Mutating a minibinder against a Mukerjeevirus winged helix-turn-helix protein

The binder covered a surface of the Mukerjeevirus winged helix-turn-helix DNA-binding domain protein where helices met an exposed strand edge, forming a hydrophobic patch bordered by polar and positively charged residues. The 89-residue minibinder paired its second strand with that edge, laid its first strand across the helices, and brought its second helix alongside. All structures and binding effects described here were computed rather than measured.

Target sequence, possibly one domain of the protein: MGKLTFPQQRLLQNFRTVENSGNKMGILKPHLIYIAESLVEKGYLNYVAQGRYELATKFFNKESP

Starting binder: GPREFDPRLERELKRAIRKYLKKKGKKDFKILILPAPAEYDKNGNVVLYDYVVFILGVKLSQKIYDEINEIIDKVDREFRARMAAKNNQ

The two are predicted to dock like this:
């Protein structure tokens, strides 16, 4: 459980808002990219494509053989 | 000055994306646009918001996401230009 900065917590909360909707991808405006990349580094988001990220599944489906 | 997402921009974004997706034959989708802090000052106060767009209830190809991103950029740019011109009158 790593500490998250306020901007990181707020951005992550947006993805958590949709975690049960079946849609995983958010389209981010440019000023949010560096925050999203820091969340990817910490394992909370996955990079999908330029400007697009999704909530990482490390809580449920992170297991890999 | 305003620090959060303008509801008029939100309406224009949703309208444009919805129109595009309907033209592509997509149904039963929802568009959610959520603000997020993008920059803060040395005291930790938010000084710039940006936003994230989620399109729920439908599967979309990479190409469709790319086109939606172009729509978002165009609508945002034109909206901000109109607001800037209005404030300079």
């Amino acid at each position: 459980m790593g500490k998250l900065t306020f901007p990181q917590q707020r951005l992550l909360q947006n993805f958590r808002t949709v975690e049960n909707s079946g849609n995983k991808m958010g389209i981010l405006k440019p000023h949010l990219i560096y925050i999203a990349e820091s969340l990817v580094e910490k394992g909370y988001l996955n990079y999908v494509a330029q400007g697009r990220y999704e909530l990482a599944t490390k809580f449920f489906n992170k297991e890999s053989p | 000055g305003p620090r959060e997402f303008d509801p008029r921009l939100e309406r224009e974004l949703k309208r444009a994306i919805r129109k595009y997706l309907k033209k592509k034959g997509k149904k039963d989708f929802k568009i959610l646009i959520l603000p997020a802090p993008a920059e803060y000052d040395k005291n930790g106060n938010v000084v710039l918001y940006d936003y994230v767009v989620f399109i729920l209830g439908v599967k979309l190809s990479q190409k469709i996401y790319d086109e939606i991103n172009e729509i978002i950029d165009k609508v945002d740019r034109e909206f901000r230009a109109r607001m800037a011109a209005k404030n300079n009158q």

Each step began from the parent sequence, the best design up to that point, and was compared with it.

The first step put tryptophan in place of Ala36 in the binder's first strand and methionine in place of Phe54 in its second. Ala36 had rested on target Leu32, while Phe54 had contacted target Asn14, Phe15, Val18, Met25 and Gly26. Taken together, the mutations appeared to strongly disfavor predicted binding, and the parent sequence was kept. No reliable bound structure emerged. Crowding by tryptophan or loss of the phenylalanine ring could each have been responsible.

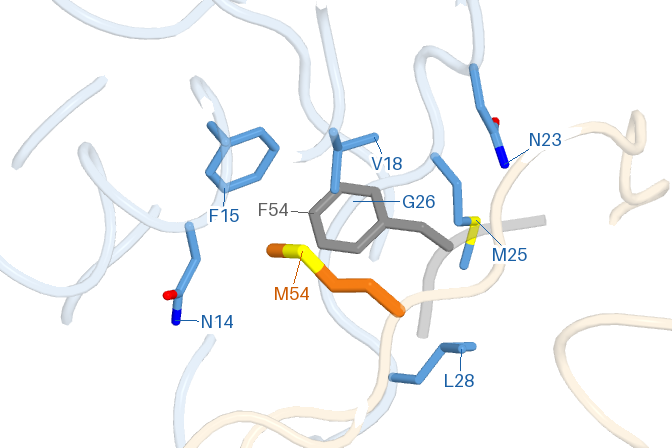
Methionine in place of binder Phe54 near target Asn14, Phe15, Val18 and Met25, with the old side chain gray, the new one orange and target residues blue. Here and below, any dashes link polar atoms that lie close in one sampled model; the text goes by what most predictions agree on, which may be fewer bonds.

The next step put threonine in place of Tyr51 in the second strand and arginine in place of Tyr65 in the second helix. Tyr51 had lain against target Lys29 and shared a backbone hydrogen bond with it, and Tyr65 had covered target Met25, Ile27 and Arg52. Modeling suggested that the binder lost much of its affinity, and both mutations were dropped. The variant could not be placed with confidence. Arginine may have been repelled by target Arg52, although its effect was not separated from that of threonine.

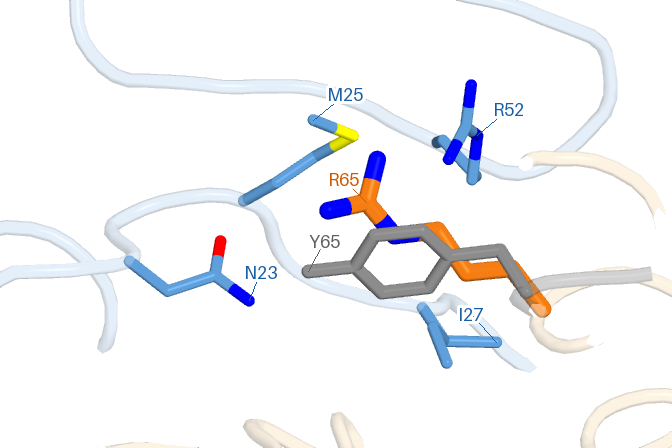
Arginine in place of binder Tyr65, with target Met25, Ile27 and Arg52.

Alanine was then tried in place of Val52, a second-strand residue that had sat against target Gly26 and Leu28. The predicted binding outlook was likely neutral, so valine stayed. Alanine only grazed target Ile27, Leu28 and Leu32, suggesting that valine's closer packing contributed little.

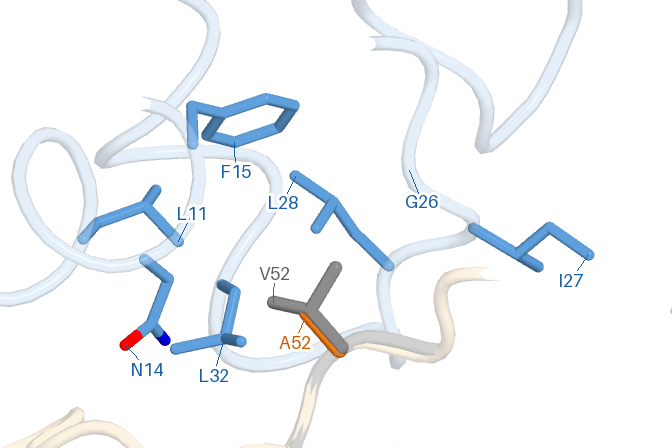
Alanine in place of binder Val52, with target Gly26, Ile27, Leu28 and Leu32.

The fourth step put tyrosine in place of Ala36, whose methyl group had met target Leu32. Taken on its own, this mutation appeared to strongly disfavor binding in the model and was discarded. No dependable complex was obtained. Both designs with a large aromatic residue here fared badly, which suggests little room between the first strand and the target helices.

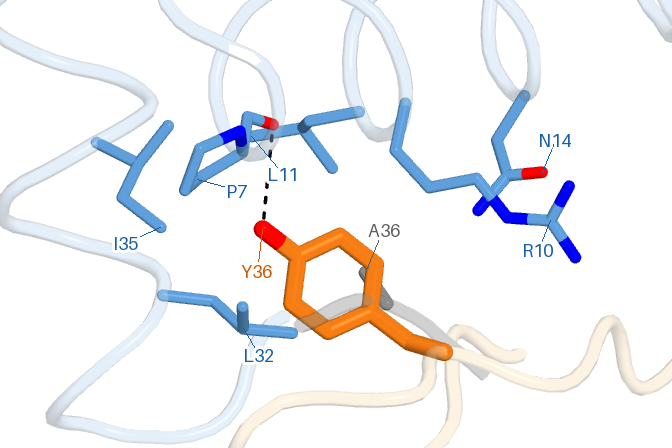
Tyrosine in place of binder Ala36, with target Leu11, Asn14, Leu32 and Ile35.

Next came arginine in place of Val53, which had joined the second strand to target Ile27 through a backbone hydrogen bond. Modeling suggested a large loss of affinity, and the parent sequence stood. The bound arrangement was uncertain. Arginine can make the same backbone bond, so the trouble probably lay in its long, charged side chain, perhaps through its nearness to target Lys29.

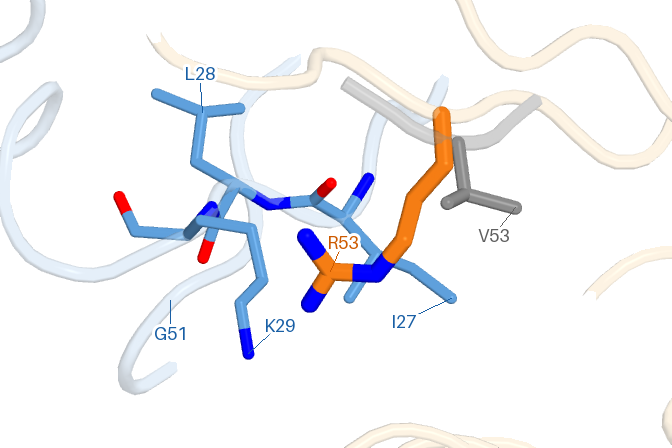
Arginine in place of binder Val53, with the variant overlaid on the earlier design's pose beside target Ile27, Leu28 and Lys29.

The sixth step put phenylalanine in place of Tyr65, the helix residue lying over target Met25, Ile27 and Arg52. The computed binding outlook was likely negative, and tyrosine was retained. Phenylalanine touched the same residues, so the contacts did not explain the loss. The missing hydroxyl may have suited this partly polar site.

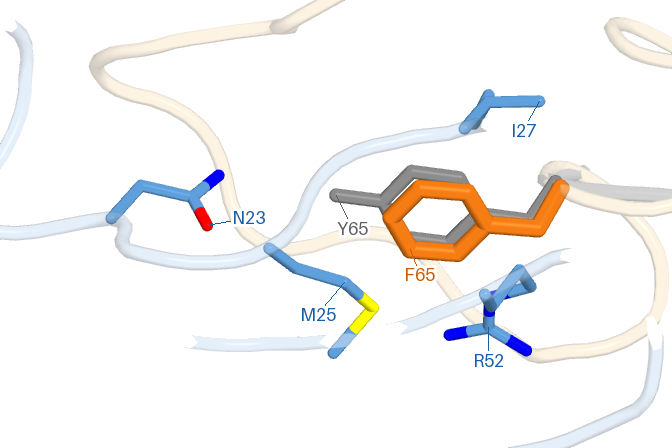
Phenylalanine in place of binder Tyr65, with target Asn23, Met25, Ile27 and Arg52.

In the same helix, aspartate was tried in place of Gln62, which had hydrogen-bonded to target Arg52. Taken on its own, the mutation appeared to favor predicted binding, and it entered the parent sequence. Asp62 formed a salt bridge with that arginine. Pairing opposite charges may have helped, though the gain could also have come from removing glutamine.

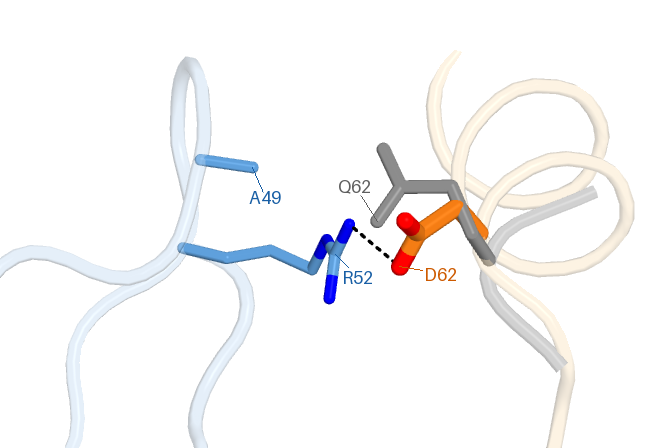
Aspartate in place of binder Gln62, with target Ala49 and Arg52.

The eighth step put glutamine in place of Asn69, a second-helix residue that had leaned on target Ile27. Modeling suggested that the binder gained affinity, and Gln69 was carried forward with Asp62. Glutamine kept the Ile27 contact, reached target Arg52 and hydrogen-bonded to the backbone of target Gln50. Its extra methylene probably let the same amide group reach more distant partners.

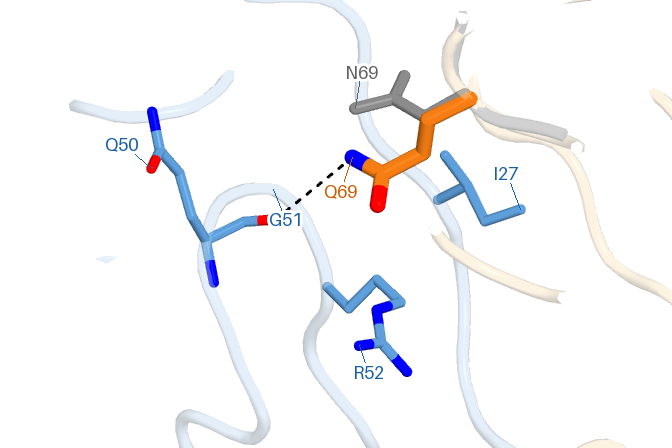
Glutamine in place of binder Asn69, with target Ile27, Gln50, Gly51 and Arg52.

The second strand then received arginine in place of Val52 and phenylalanine in place of Leu56. The valine had contacted target Gly26 and Leu28, and the leucine target Val18 and Ser21. The predicted binding outlook was strongly negative, and neither mutation was kept. The model gave no trustworthy complex. Forcing a long, charged residue into a hydrophobic site is a plausible cause, but the bulkier phenylalanine could also have contributed.

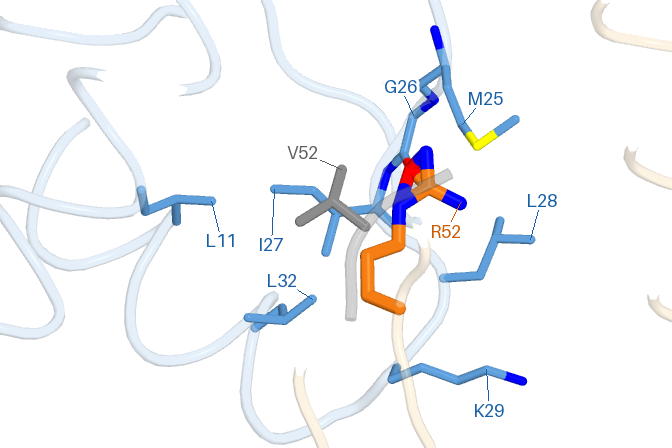
Arginine in place of binder Val52, with target Leu11, Gly26, Leu28 and Leu32.

The tenth step put methionine in place of Tyr40 in the first strand and glutamate in place of Met83 in the second helix. Tyr40 had rested on target Phe6 and Pro7, while Met83 had made no lasting contact with the target. Together, the mutations appeared to favor predicted binding, and both joined the parent sequence. Met40 touched the same residues as tyrosine had, and Glu83 found no steady partner on the target, so the contacts left the gain unexplained. Flexible methionine may have fitted better, or glutamate may have benefited the binder's own helix.

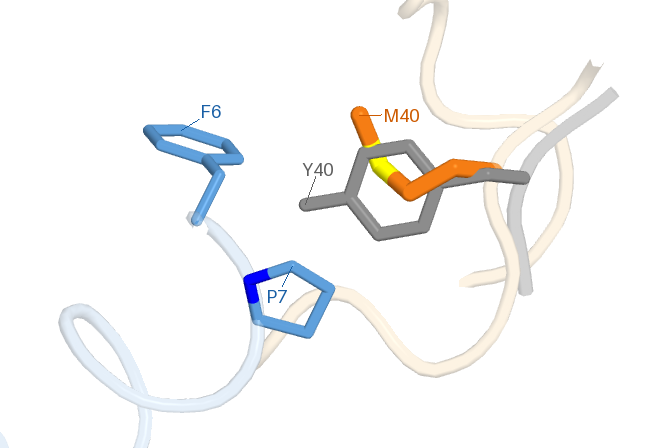
Methionine in place of binder Tyr40, with target Phe6 and Pro7.

Proline was next put in place of both Val46 and Tyr51. Val46, in a loop, had brushed target Phe6, and Tyr51 had held target Lys29 through packing and a backbone hydrogen bond. Modeling suggested that the binder lost affinity, and the pair was set aside. Pro46 settled against Phe6 and Pro51 still touched Lys29, but the backbone bond was gone. Binder Asp50 also lost its bond to the backbone of target His31, and binder Val52 left target Gly26 and Leu28. New contacts, including a salt bridge from binder Glu4 to target Arg10, did not compensate. Proline lacks a backbone amide hydrogen, so disturbed strand pairing is a likely reason, although neither mutation was tested alone.

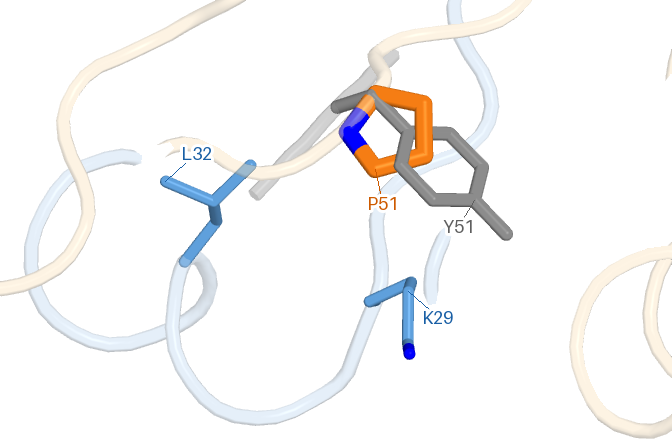
Proline in place of binder Tyr51, with target Lys29 and Leu32.

The twelfth step put isoleucine in place of Leu56, which had lain against target Val18 and Ser21. Taken on its own, the mutation appeared binding-neutral in the model, and leucine remained. Isoleucine kept only the Ser21 contact, implying that packing against Val18 from this position was not essential.

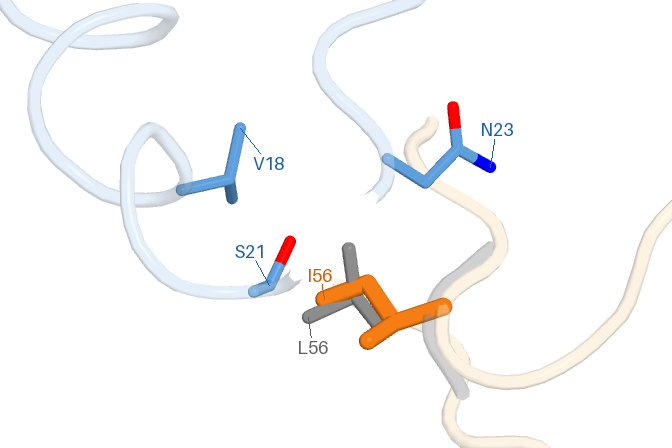
Isoleucine in place of binder Leu56, with target Val18, Ser21 and Asn23.

Isoleucine was also tried in place of Val53, the backbone partner of target Ile27. Modeling suggested that the binder retained its affinity, and the parent sequence was unchanged. The backbone bond persisted, although binder Leu56 lost touch with target Ser21. Unlike arginine, isoleucine shares valine's branched, hydrophobic, strand-favoring character, which probably explains why it was tolerated.

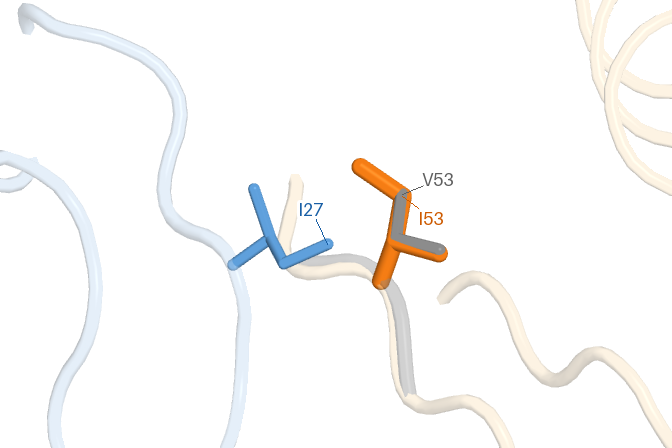
Isoleucine in place of binder Val53, with target Ile27.

The fourteenth step put leucine in place of Asp62, which had formed a salt bridge with target Arg52. The computed binding outlook was likely neutral, so aspartate stayed. Leucine made only glancing contact with the arginine, while binder Asp76 gained packing against target Lys29. The salt bridge therefore seemed dispensable. Either the new packing offset its loss, or the earlier gain at this position owed little to charge.

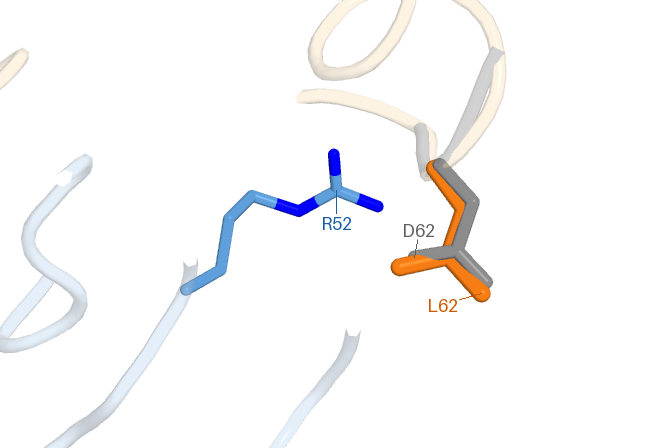
Leucine in place of binder Asp62, with target Arg52.

Asparagine was then put in place of Ala38, a first-strand residue that had nestled against target His31 and hydrogen-bonded through its backbone to target Tyr34. Taken on its own, the mutation appeared to strongly disfavor predicted binding and was rejected. Asn38 made no stable target contact. Binder Pro37 and Met40 both lost target Phe6, and binder Asp50 lost its bond to the backbone of target His31. The larger, polar side chain probably did not fit and displaced this stretch of strand.

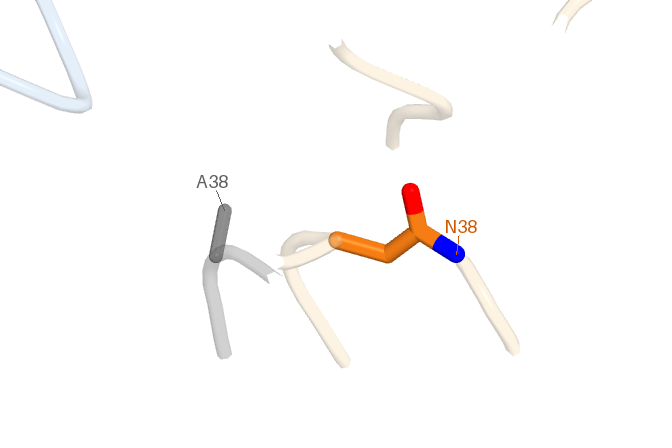
Asparagine in place of binder Ala38, with the old binder overlaid on the new pose and no target residue near enough to draw.

The sixteenth step put isoleucine in place of Glu39, a first-strand residue that had only skimmed target Tyr34. Modeling suggested that affinity was about the same, and glutamate was kept. Isoleucine lightly touched target His31 and Tyr34, and binder Asp76 gained packing against target Lys29. This position probably lay too far toward the rim for the change to matter.

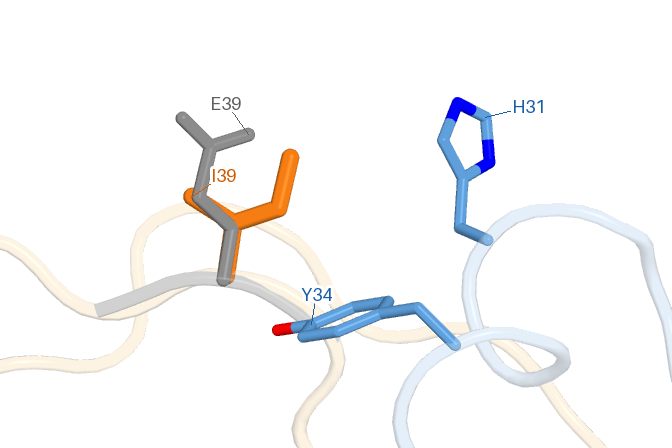
Isoleucine in place of binder Glu39, with target His31 and Tyr34.

The best design carried methionine in place of Tyr40, aspartate in place of Gln62, glutamine in place of Asn69 and glutamate in place of Met83. Its predicted binding was far better than that of the starting binder, and its interface was modeled with confidence.

Final binder: GPREFDPRLERELKRAIRKYLKKKGKKDFKILILPAPAEMDKNGNVVLYDYVVFILGVKLSDKIYDEIQEIIDKVDREFRAREAAKNNQ

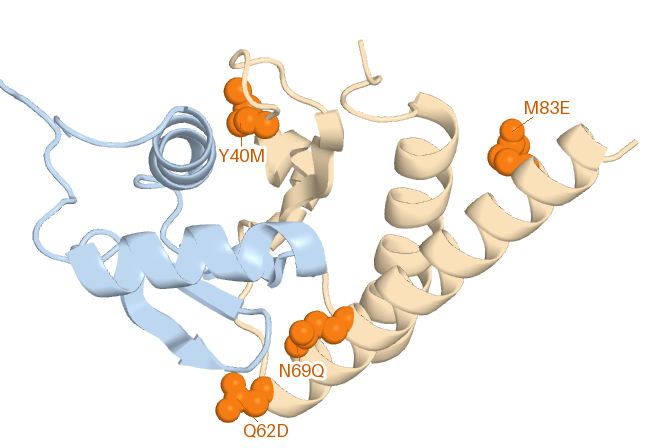
The whole final complex, with the target pale blue, the binder pale orange and the side chains that differ from the start as orange spheres.

Against this target, the predictions favored a binder that preserved strand pairing, with the backbones of binder positions 51 and 53 bonded to target Lys29 and Ile27. Valine or isoleucine suited binder position 53, valine or alanine position 52, and leucine or isoleucine position 56. The best design also kept binder Asp50 bonded to target His31 and binder Phe54 against target Phe15, Val18 and Met25. In the binder's first strand, alanine was favored at positions 36 and 38, while Met40 was favored in combination with Glu83.

On the binder's second helix, the predictions favored tyrosine over phenylalanine at position 65 and glutamine over asparagine at position 69, both beside target Ile27 and Arg52. Binder Asp62 and Asp66 paired with target Arg52, and binder Asp73 and Asp76 with target Lys29, though leucine served about as well at position 62. The predictions argued against a large aromatic residue at binder position 36, asparagine at 38 and arginine at 53. Proline at 51 and arginine at 52 or 65 also looked worth avoiding, with less certainty because each was tried only alongside another mutation.